A tryptophan in a loop of the target, a bacterial YdhG-like domain-containing protein, was the most distinctive residue of the site. A 70-residue minibinder contacted it from three helices.

Target: MWVCPKCGRSFKNVDQSHYCGKPPATIEEYIAAQPEEAQDYLRQINAAIKASIPETKEKISWSMPTYWKGRNLIQFAASKRHVGLYPGPEAVEAFAAQLTEYKTSKGTIQLLYSKPLPLELIGEIAKWCEENN

Starting binder: QPPNITAEAFARMSPEEKERFMDEVMRRIKNPFEVYEAMADQSSEEAQFEVLLKRYGDLAHEVYREMLNQ

In silico complex, binder last:
């Protein structure tokens, strides 16, 4: 067992690669820790979700921004060139006709930093996730 | 020998225990974005667990053992 001298976490291997440092406690802390080019994009996404489902709990789960109501409803995370929006497979299927311009997987939507944000659609997806909880 | 987590052990966890387990495993992954899509594509917690076990089984066992010692 090795204890990282910087963050105090325990790992199996000496000098094991890991996320070193205090993890963000809030969505705002998460966003502030991202590259500057992603921050405004993330704040807009977060604002659209929060406005749509204001009665849900905001937290960090799986190391990412999460809206929760008895289970994780919708999550998002920053990547190098896009934000991954994670509403789950049922939501992606329900909104498939409105997502044709976006790269998707079974349960994910990619929101490229180079494209305008579909903020109204994001809010509708978030509301759908809450209603179909 | 220290116990490994199994699908049966995960299924027996309370919702709070499952959340704590999954969250801790994900926190220890250096670049978790690479696994987010695979996890988000699953329709159940059990299916998400199987993805995590397949890709990060040693880490999952370590976290499970730590939880048992609490």
């Amino acid at each position: 067992m090795w204890v990282c001298p910087k963050c105090g976490r325990s790992f199996k291997n000496v000098d094991q690669s890991h996320y070193c440092g205090k993890p963000p406690a809030t969505i705002e802390e998460y966003i502030a820790a991202q590259p500057e080019e992603a921050q405004d994009y993330l704040r807009q996404i977060n604002a659209a979700i929060k406005a749509s489902i204001p009665e849900t709990k905001e937290k960090i789960s799986w190391s990412m921004p999460t809206y929760w109501k008895g289970r994780n409803l919708i999550q998002f995370a920053a990547s190098k060139r896009h934000v991954g929006l994670y509403p789950g497979p049922e939501a992606v299927e329900a909104f498939a006709a409105q997502l044709t311009e976006y790269k998707t997987s079974k349960g994910t939507i990619q929101l490229l930093y180079s494209k305008p944000l579909p903020l109204e659609l994001i809010g509708e997806i978030a509301k759908w996730c809450e209603e179909n909880n | 020998q220290p116990p490994n987590i199994t699908a049966e052990a995960f299924a027996r966890m309370s919702p709070e225990e499952k959340e704590r387990f999954m969250d801790e495993v994900m926190r220890r992954i250096k670049n978790p974005f690479e696994v987010y899509e695979a996890m988000a594509d699953q329709s159940s917690e059990e299916a998400q667990f199987e993805v995590l076990l397949k890709r990060y089984g040693d880490l999952a066992h370590e976290v499970y053992r730590e939880m048992l010692n609490q």

This tryptophan, W62, met binder residues M22, D23 and M26 of helix 2, Y36 and M39 of helix 3, and Q48 of helix 4. Each round applied substitutions to the best design so far, called the reference. All structures and outcomes were computed, and none was measured.

## Round 1: M26F

With M26F, the binder was expected to bind more tightly, and it became the reference. Both side chains lay against target W62, which suggests that an aromatic ring suited the flat indole better than flexible methionine did.

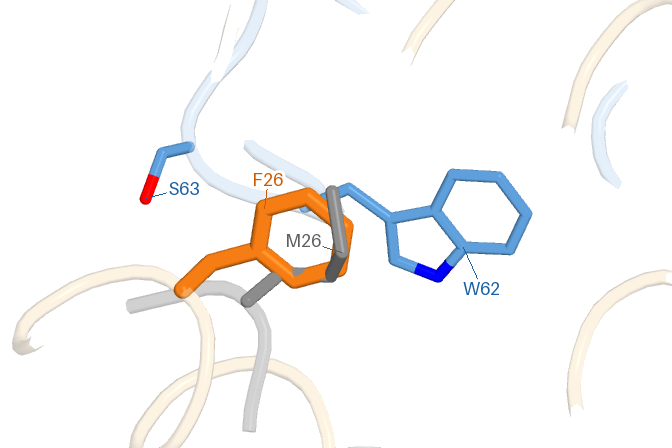
M26F, with the old side chain in gray, the new one in orange, and target W62 and S63 in blue. In every panel, a dashed line is a polar contact in that particular model; only those that persist from model to model count as bonds in the text.

## Round 2: M22V, D23A and E62L

For the binder carrying M22V, D23A and E62L, predicted association was strongly disfavored relative to the reference. M22 had rested on target W62, while D23 grazed target S61 and W62, and E62 in helix 4 grazed target Q16. The variant could not be placed reliably, so the cause remained unclear.

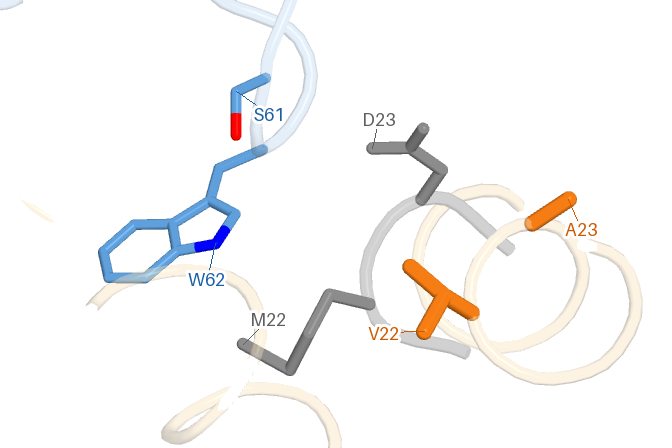
M22V and D23A, overlaid on the earlier pose, near target S61 and W62.

## Round 3: Y36F and Q48Y

Versus the reference, Y36F with Q48Y was predicted to bind far worse. Without its hydroxyl, residue 36 lost a hydrogen bond to the target W62 backbone, whereas residue 48 still touched W62. Binder E37 also lost its contacts with target S105. The missing hydroxyl was a plausible cause, though not tested alone.

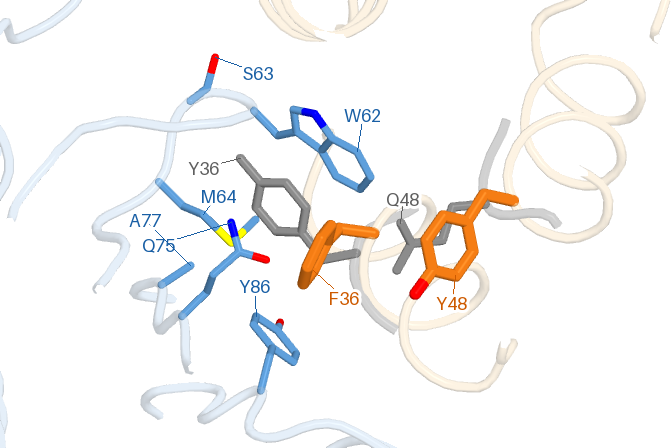
Y36F and Q48Y among target W62, M64, Q75 and Y86.

## Round 4: D23N

With D23N, the binder was expected to bind about as tightly as the reference, which was retained. Aspartate had only brushed the target, whereas the amide hydrogen-bonded to the backbone of target I60, W62 and S63. These bonds may merely have repaid the cost of displacing water.

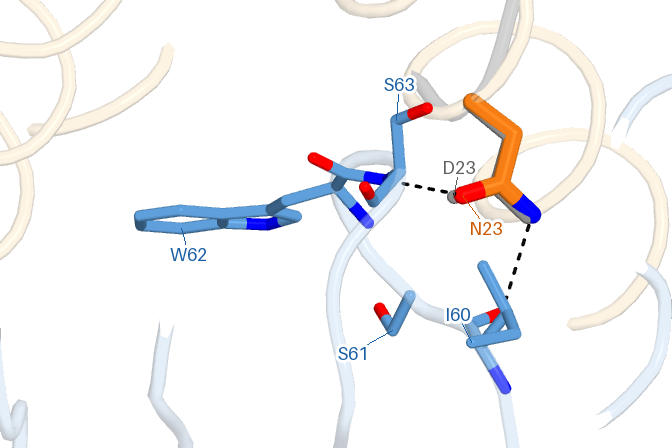
D23N along target I60 to S63, with the old binder overlaid on the new pose.

## Round 5: E19W

Modelled association was strongly disfavored for the binder carrying E19W. This helix 2 position traded a salt bridge with target K59 for packing against target Y19, P23, I60 and nearby residues. The binder shifted and its F26 left target W62, so the bulky ring apparently gained contacts at the expense of more useful ones.

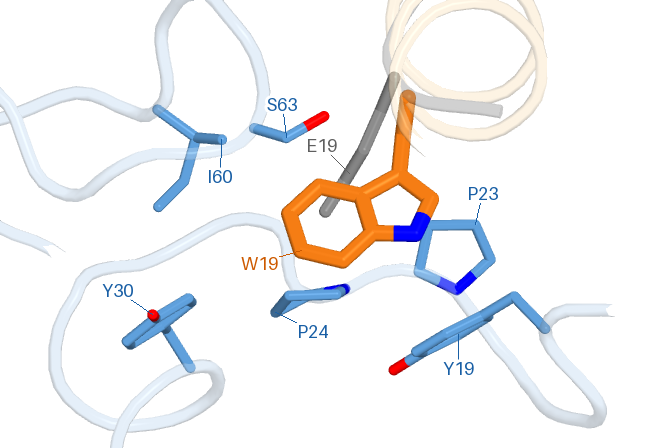
E19W in the new pose, near target Y19, P23, Y30 and I60.

## Round 6: M39F and D41N

Versus the reference, M39F with D41N was predicted to bind better, and both were carried forward. F39 replaced another methionine against target W62, while N41 kept the aspartate's hydrogen bonds to target S105 and the K106 and G107 backbone. Binder D23 also gained a bond to target S61. Aromatic packing may have helped again, but the two effects could not be separated.

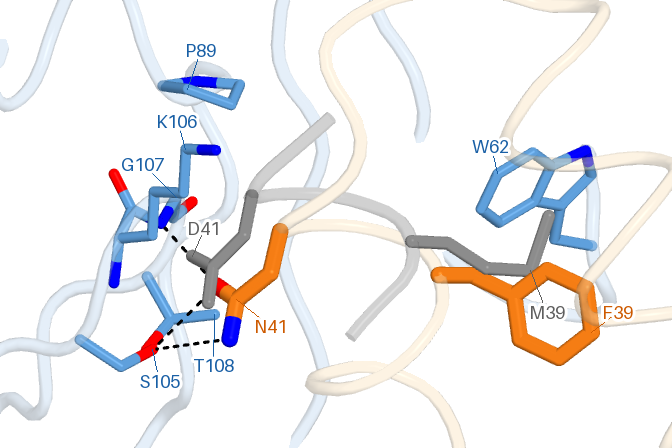
M39F and D41N with target W62 and S105 to T108.

## Round 7: Y36W

With Y36W, the binder was expected to bind much less tightly. The indole kept the hydrogen bond to the target W62 backbone, but lost packing on W62 and a bond to the target S63 backbone. Binder D23 also parted from target S61. The larger ring probably fitted this space poorly.

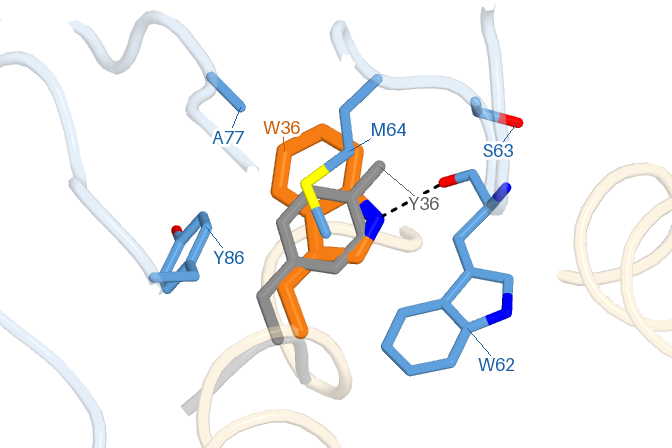
Y36W among target W62, S63, M64 and Y86.

## Round 8: E19W and E37H

For the binder carrying E19W and E37H, computed association was far less favorable than for the reference. The substitutions removed one glutamate paired with target K59 and another, in helix 3, that hydrogen-bonded to target S105. No dependable model of the complex emerged, leaving the new contacts unknown.

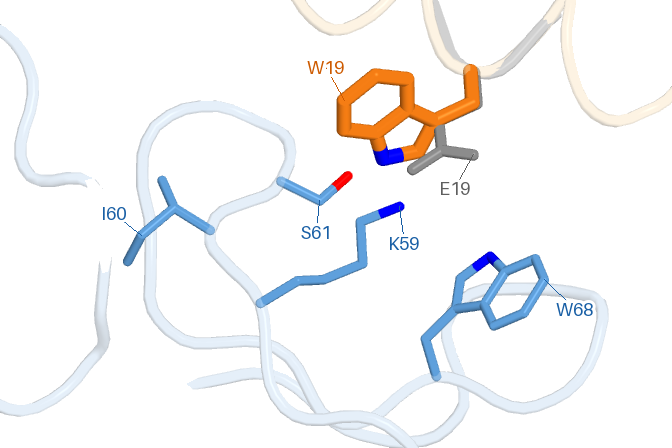
E19W, overlaid on the earlier pose, near target K59, S61 and W68.

## Round 9: D23G and F33Q

Against the reference, D23G with F33Q was predicted to bind far worse. Glycine removed the side chain that had engaged target S61. In helix 3, F33 had covered target A77, A78, S79 and H82, whereas glutamine bonded to target Y86, S105 and Q110 in a different binding orientation. Lost nonpolar packing and a more flexible helix 2 could both have contributed.

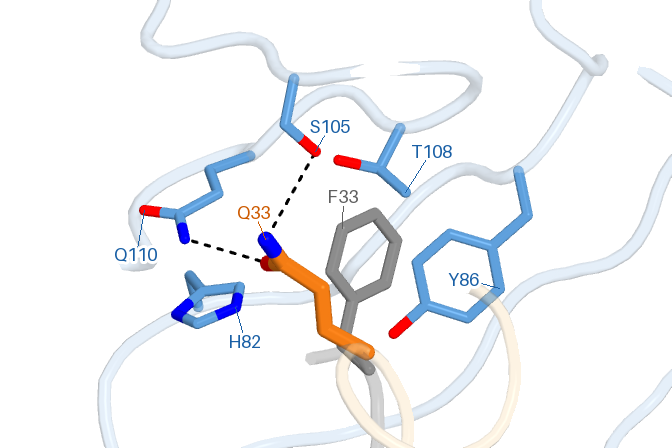
F33Q in the new pose, with target H82, Y86, S105 and Q110.

## Round 10: F33M

With F33M, much weaker binding was expected. Methionine still reached target A78 and S79, but not A77 or H82. Beyond reach alone, the cost of ordering a flexible, unbranched side chain may have mattered.

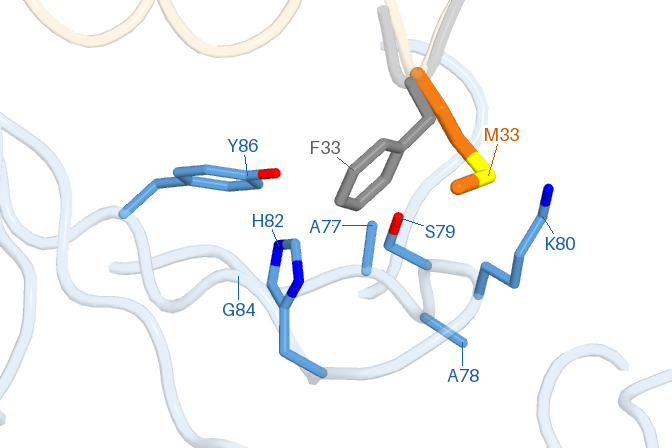
F33M beside target A77, A78, S79 and H82.

## Round 11: R28H and Y36W

For the binder carrying R28H and Y36W, predicted association was strongly disfavored. Histidine in helix 2 preserved the arginine's contact with target F11, while W36 again lost packing on target W62 and the bond to target S63. The resemblance to round 7 implicated Y36W, and a new salt bridge from binder E62 to target K12 did not compensate.

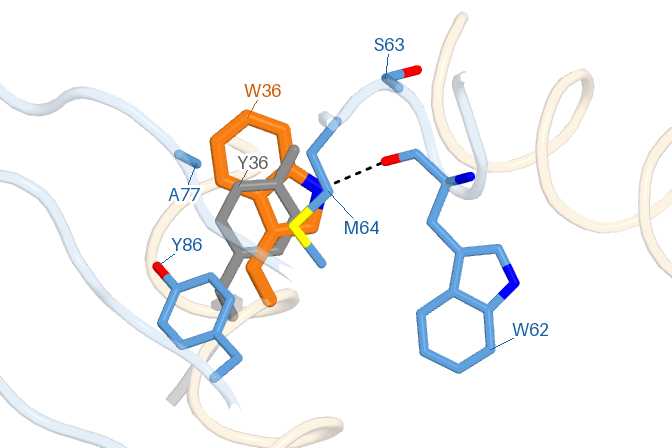
Y36W with target W62, S63, A77 and Y86.

## Round 12: R27F and N41L

Versus the reference, R27F with N41L bound far worse in the model. The binder shifted, and residue 27 of helix 2 exchanged hydrogen bonds with target R9 and Y19 for packing on target Y19 and G21 to P23. Leucine touched target P89 and K106 but made none of the asparagine's hydrogen bonds, probably leaving that loop's polar groups unsatisfied.

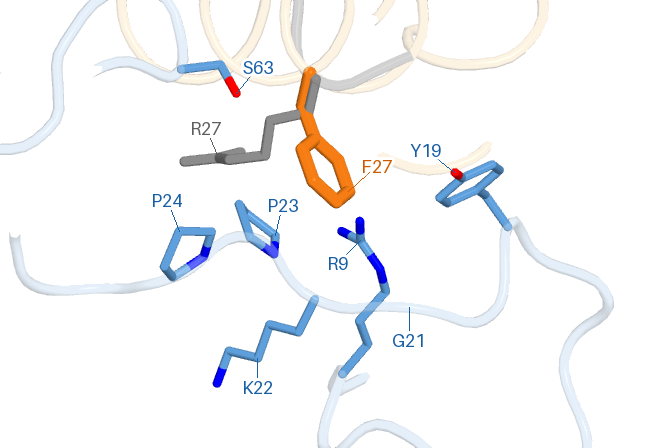
R27F in the new pose, near target R9, Y19 and G21 to P23.

## Round 13: E19D, F33L and N41D

With E19D, F33L and N41D, the binder was expected to bind more tightly, and it became the reference. The shorter D19 kept the salt bridge to target K59 and added a hydrogen bond to target S61 and contact with target W68. Nearby, binder P15 and E16 settled against target G70 and W68, respectively. D41 restored the starting residue with the same hydrogen bonds as N41.

L33 touched only target S79, so reduced contact alone could hardly explain round 10. Closer seating of helix 2 may have produced the gain, although no substitution was isolated.

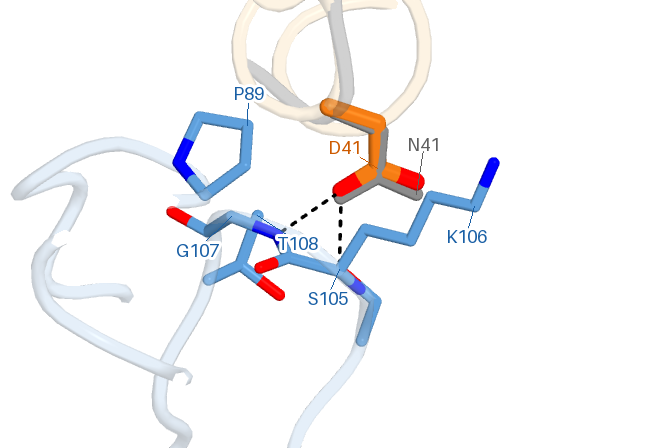
N41D against target S105, K106 and G107.

## Round 14: D41Y

For the binder carrying D41Y, modelled association was strongly disfavored relative to the new reference. Tyrosine kept a hydrogen bond to target G107 but lost those to S105 and K106, and helix 2 lost contact with target W68 and G70 as the binder shifted. The target loop appeared to prefer a compact polar partner.

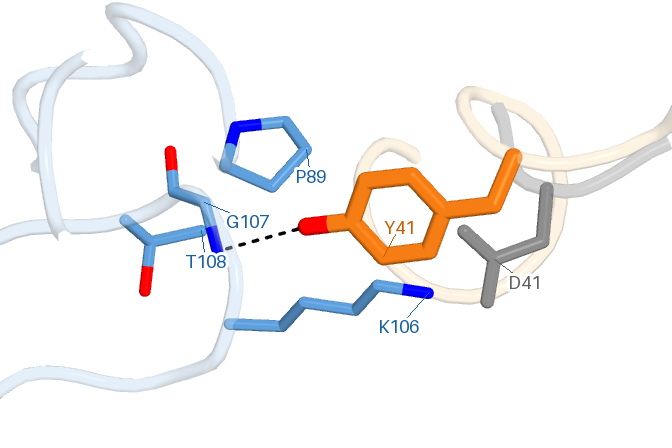
D41Y in the new pose, beside target P89, K106 and G107.

## Round 15: E16T, D23H and Y36F

Compared with the reference, the combination of E16T, D23H and Y36F was predicted to bind far worse. Threonine scarcely reached target W68, while histidine retained the aspartate's bond to the target W62 backbone. F36 lost its own bond to that backbone and its contact with target A77, as in round 3, again suggesting a role for the hydroxyl.

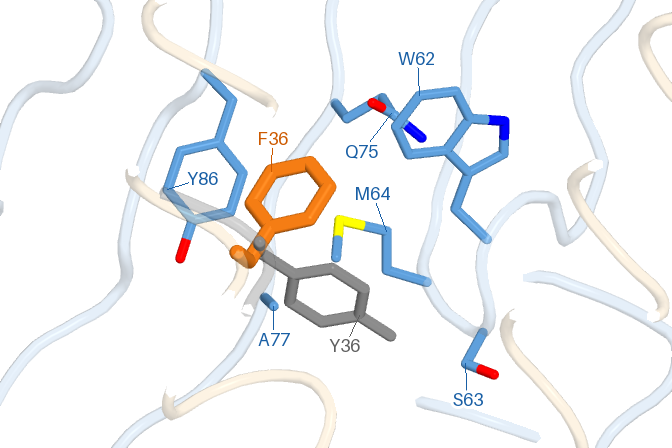
Y36F among target W62, M64, A77 and Y86.

## Round 16: Y36S, E37R and E62D

With Y36S, E37R and E62D, the binder was expected to bind much less tightly. Serine touched only target S63 in place of the tyrosine's broad packing, arginine lost the bond to target S105, and aspartate fell short of target K12. The binder shifted, plausibly because helix 3 had lost adjacent anchors.

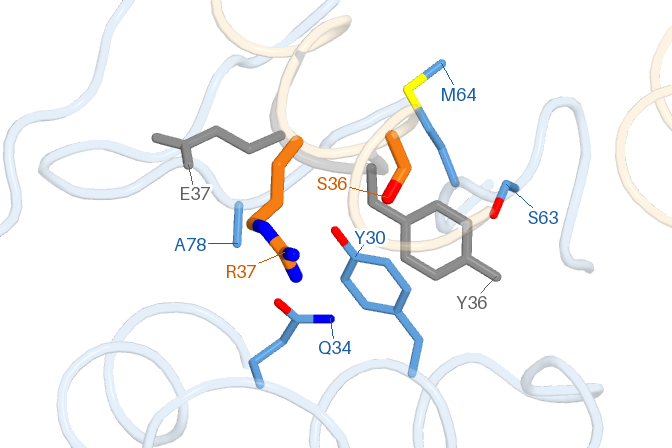
Y36S and E37R in the new pose, near target Q34, S63 and A78.

## Round 17: E16D, L33F and A40L

Predicted association was strongly disfavored for the binder carrying E16D, L33F and A40L. F33 regained its earlier contacts, and residue 40 in helix 3 now reached target W62 as well as Y86. However, binder residues 16 and 19 both left target W68. That loss, or crowding by leucine, may have outweighed the added packing.

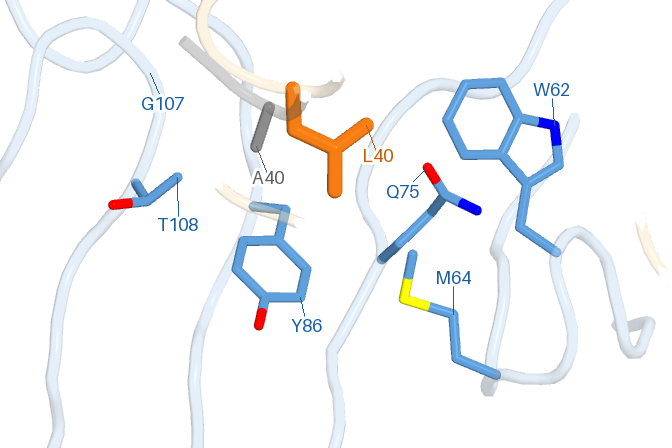
A40L near target W62, M64 and Y86.

## Round 18: D19E and M22E

Versus the reference, D19E with M22E was predicted to bind far worse. E19 kept its bonds to target K59 and S61 but lost contact with W68. E22 hydrogen-bonded to target W62, while binder Y36 lost its bond to that residue's backbone. Placing a charge in the nonpolar packing around the indole was a likely penalty.

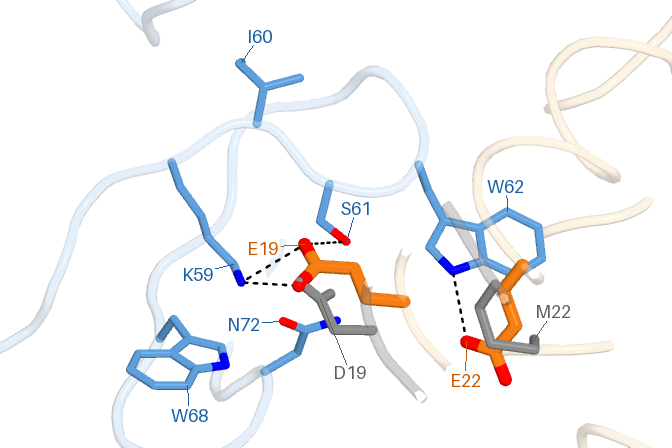
D19E and M22E with target K59, S61, W62 and W68.

## The preferred interface

The best design came from round 13 and differed from the start by E19D, M26F, F33L and M39F. It was predicted to bind far better than the starting binder, through a confidently modelled interface.

Final binder: QPPNITAEAFARMSPEEKDRFMDEVFRRIKNPLEVYEAFADQSSEEAQFEVLLKRYGDLAHEVYREMLNQ

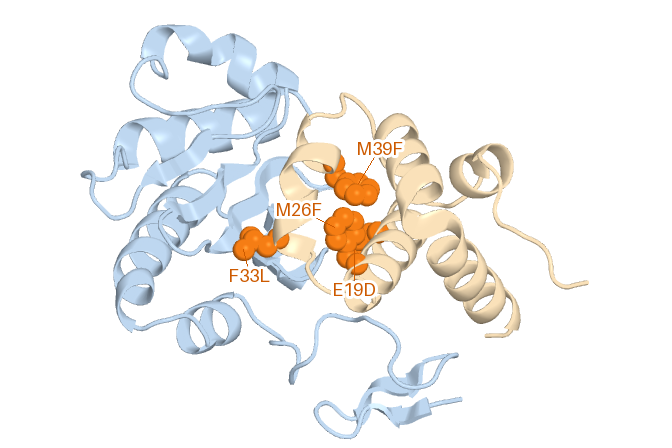
The final complex, with the target in pale blue, the binder in pale orange and the substituted side chains as orange spheres.

The predictions favored a nonpolar enclosure for target W62, with phenylalanine at binder positions 26 and 39 and methionine at 22. Position 36 was best served by tyrosine, which combined packing with a hydrogen bond to the target backbone. Around this core, they favored a short acid at 19 facing target K59, glutamate at 37 facing target S105, and aspartate or asparagine at 41 for the target loop from S105 to G107. The better designs also held leucine or phenylalanine at 33 and alanine at 40.

The predictions argued against tryptophan at 19 or 36, methionine at 33 and tyrosine at 41. On the weaker evidence of combined substitutions, they also discouraged removing the hydroxyl at 36, shortening or charging residue 22, and making residue 41 nonpolar.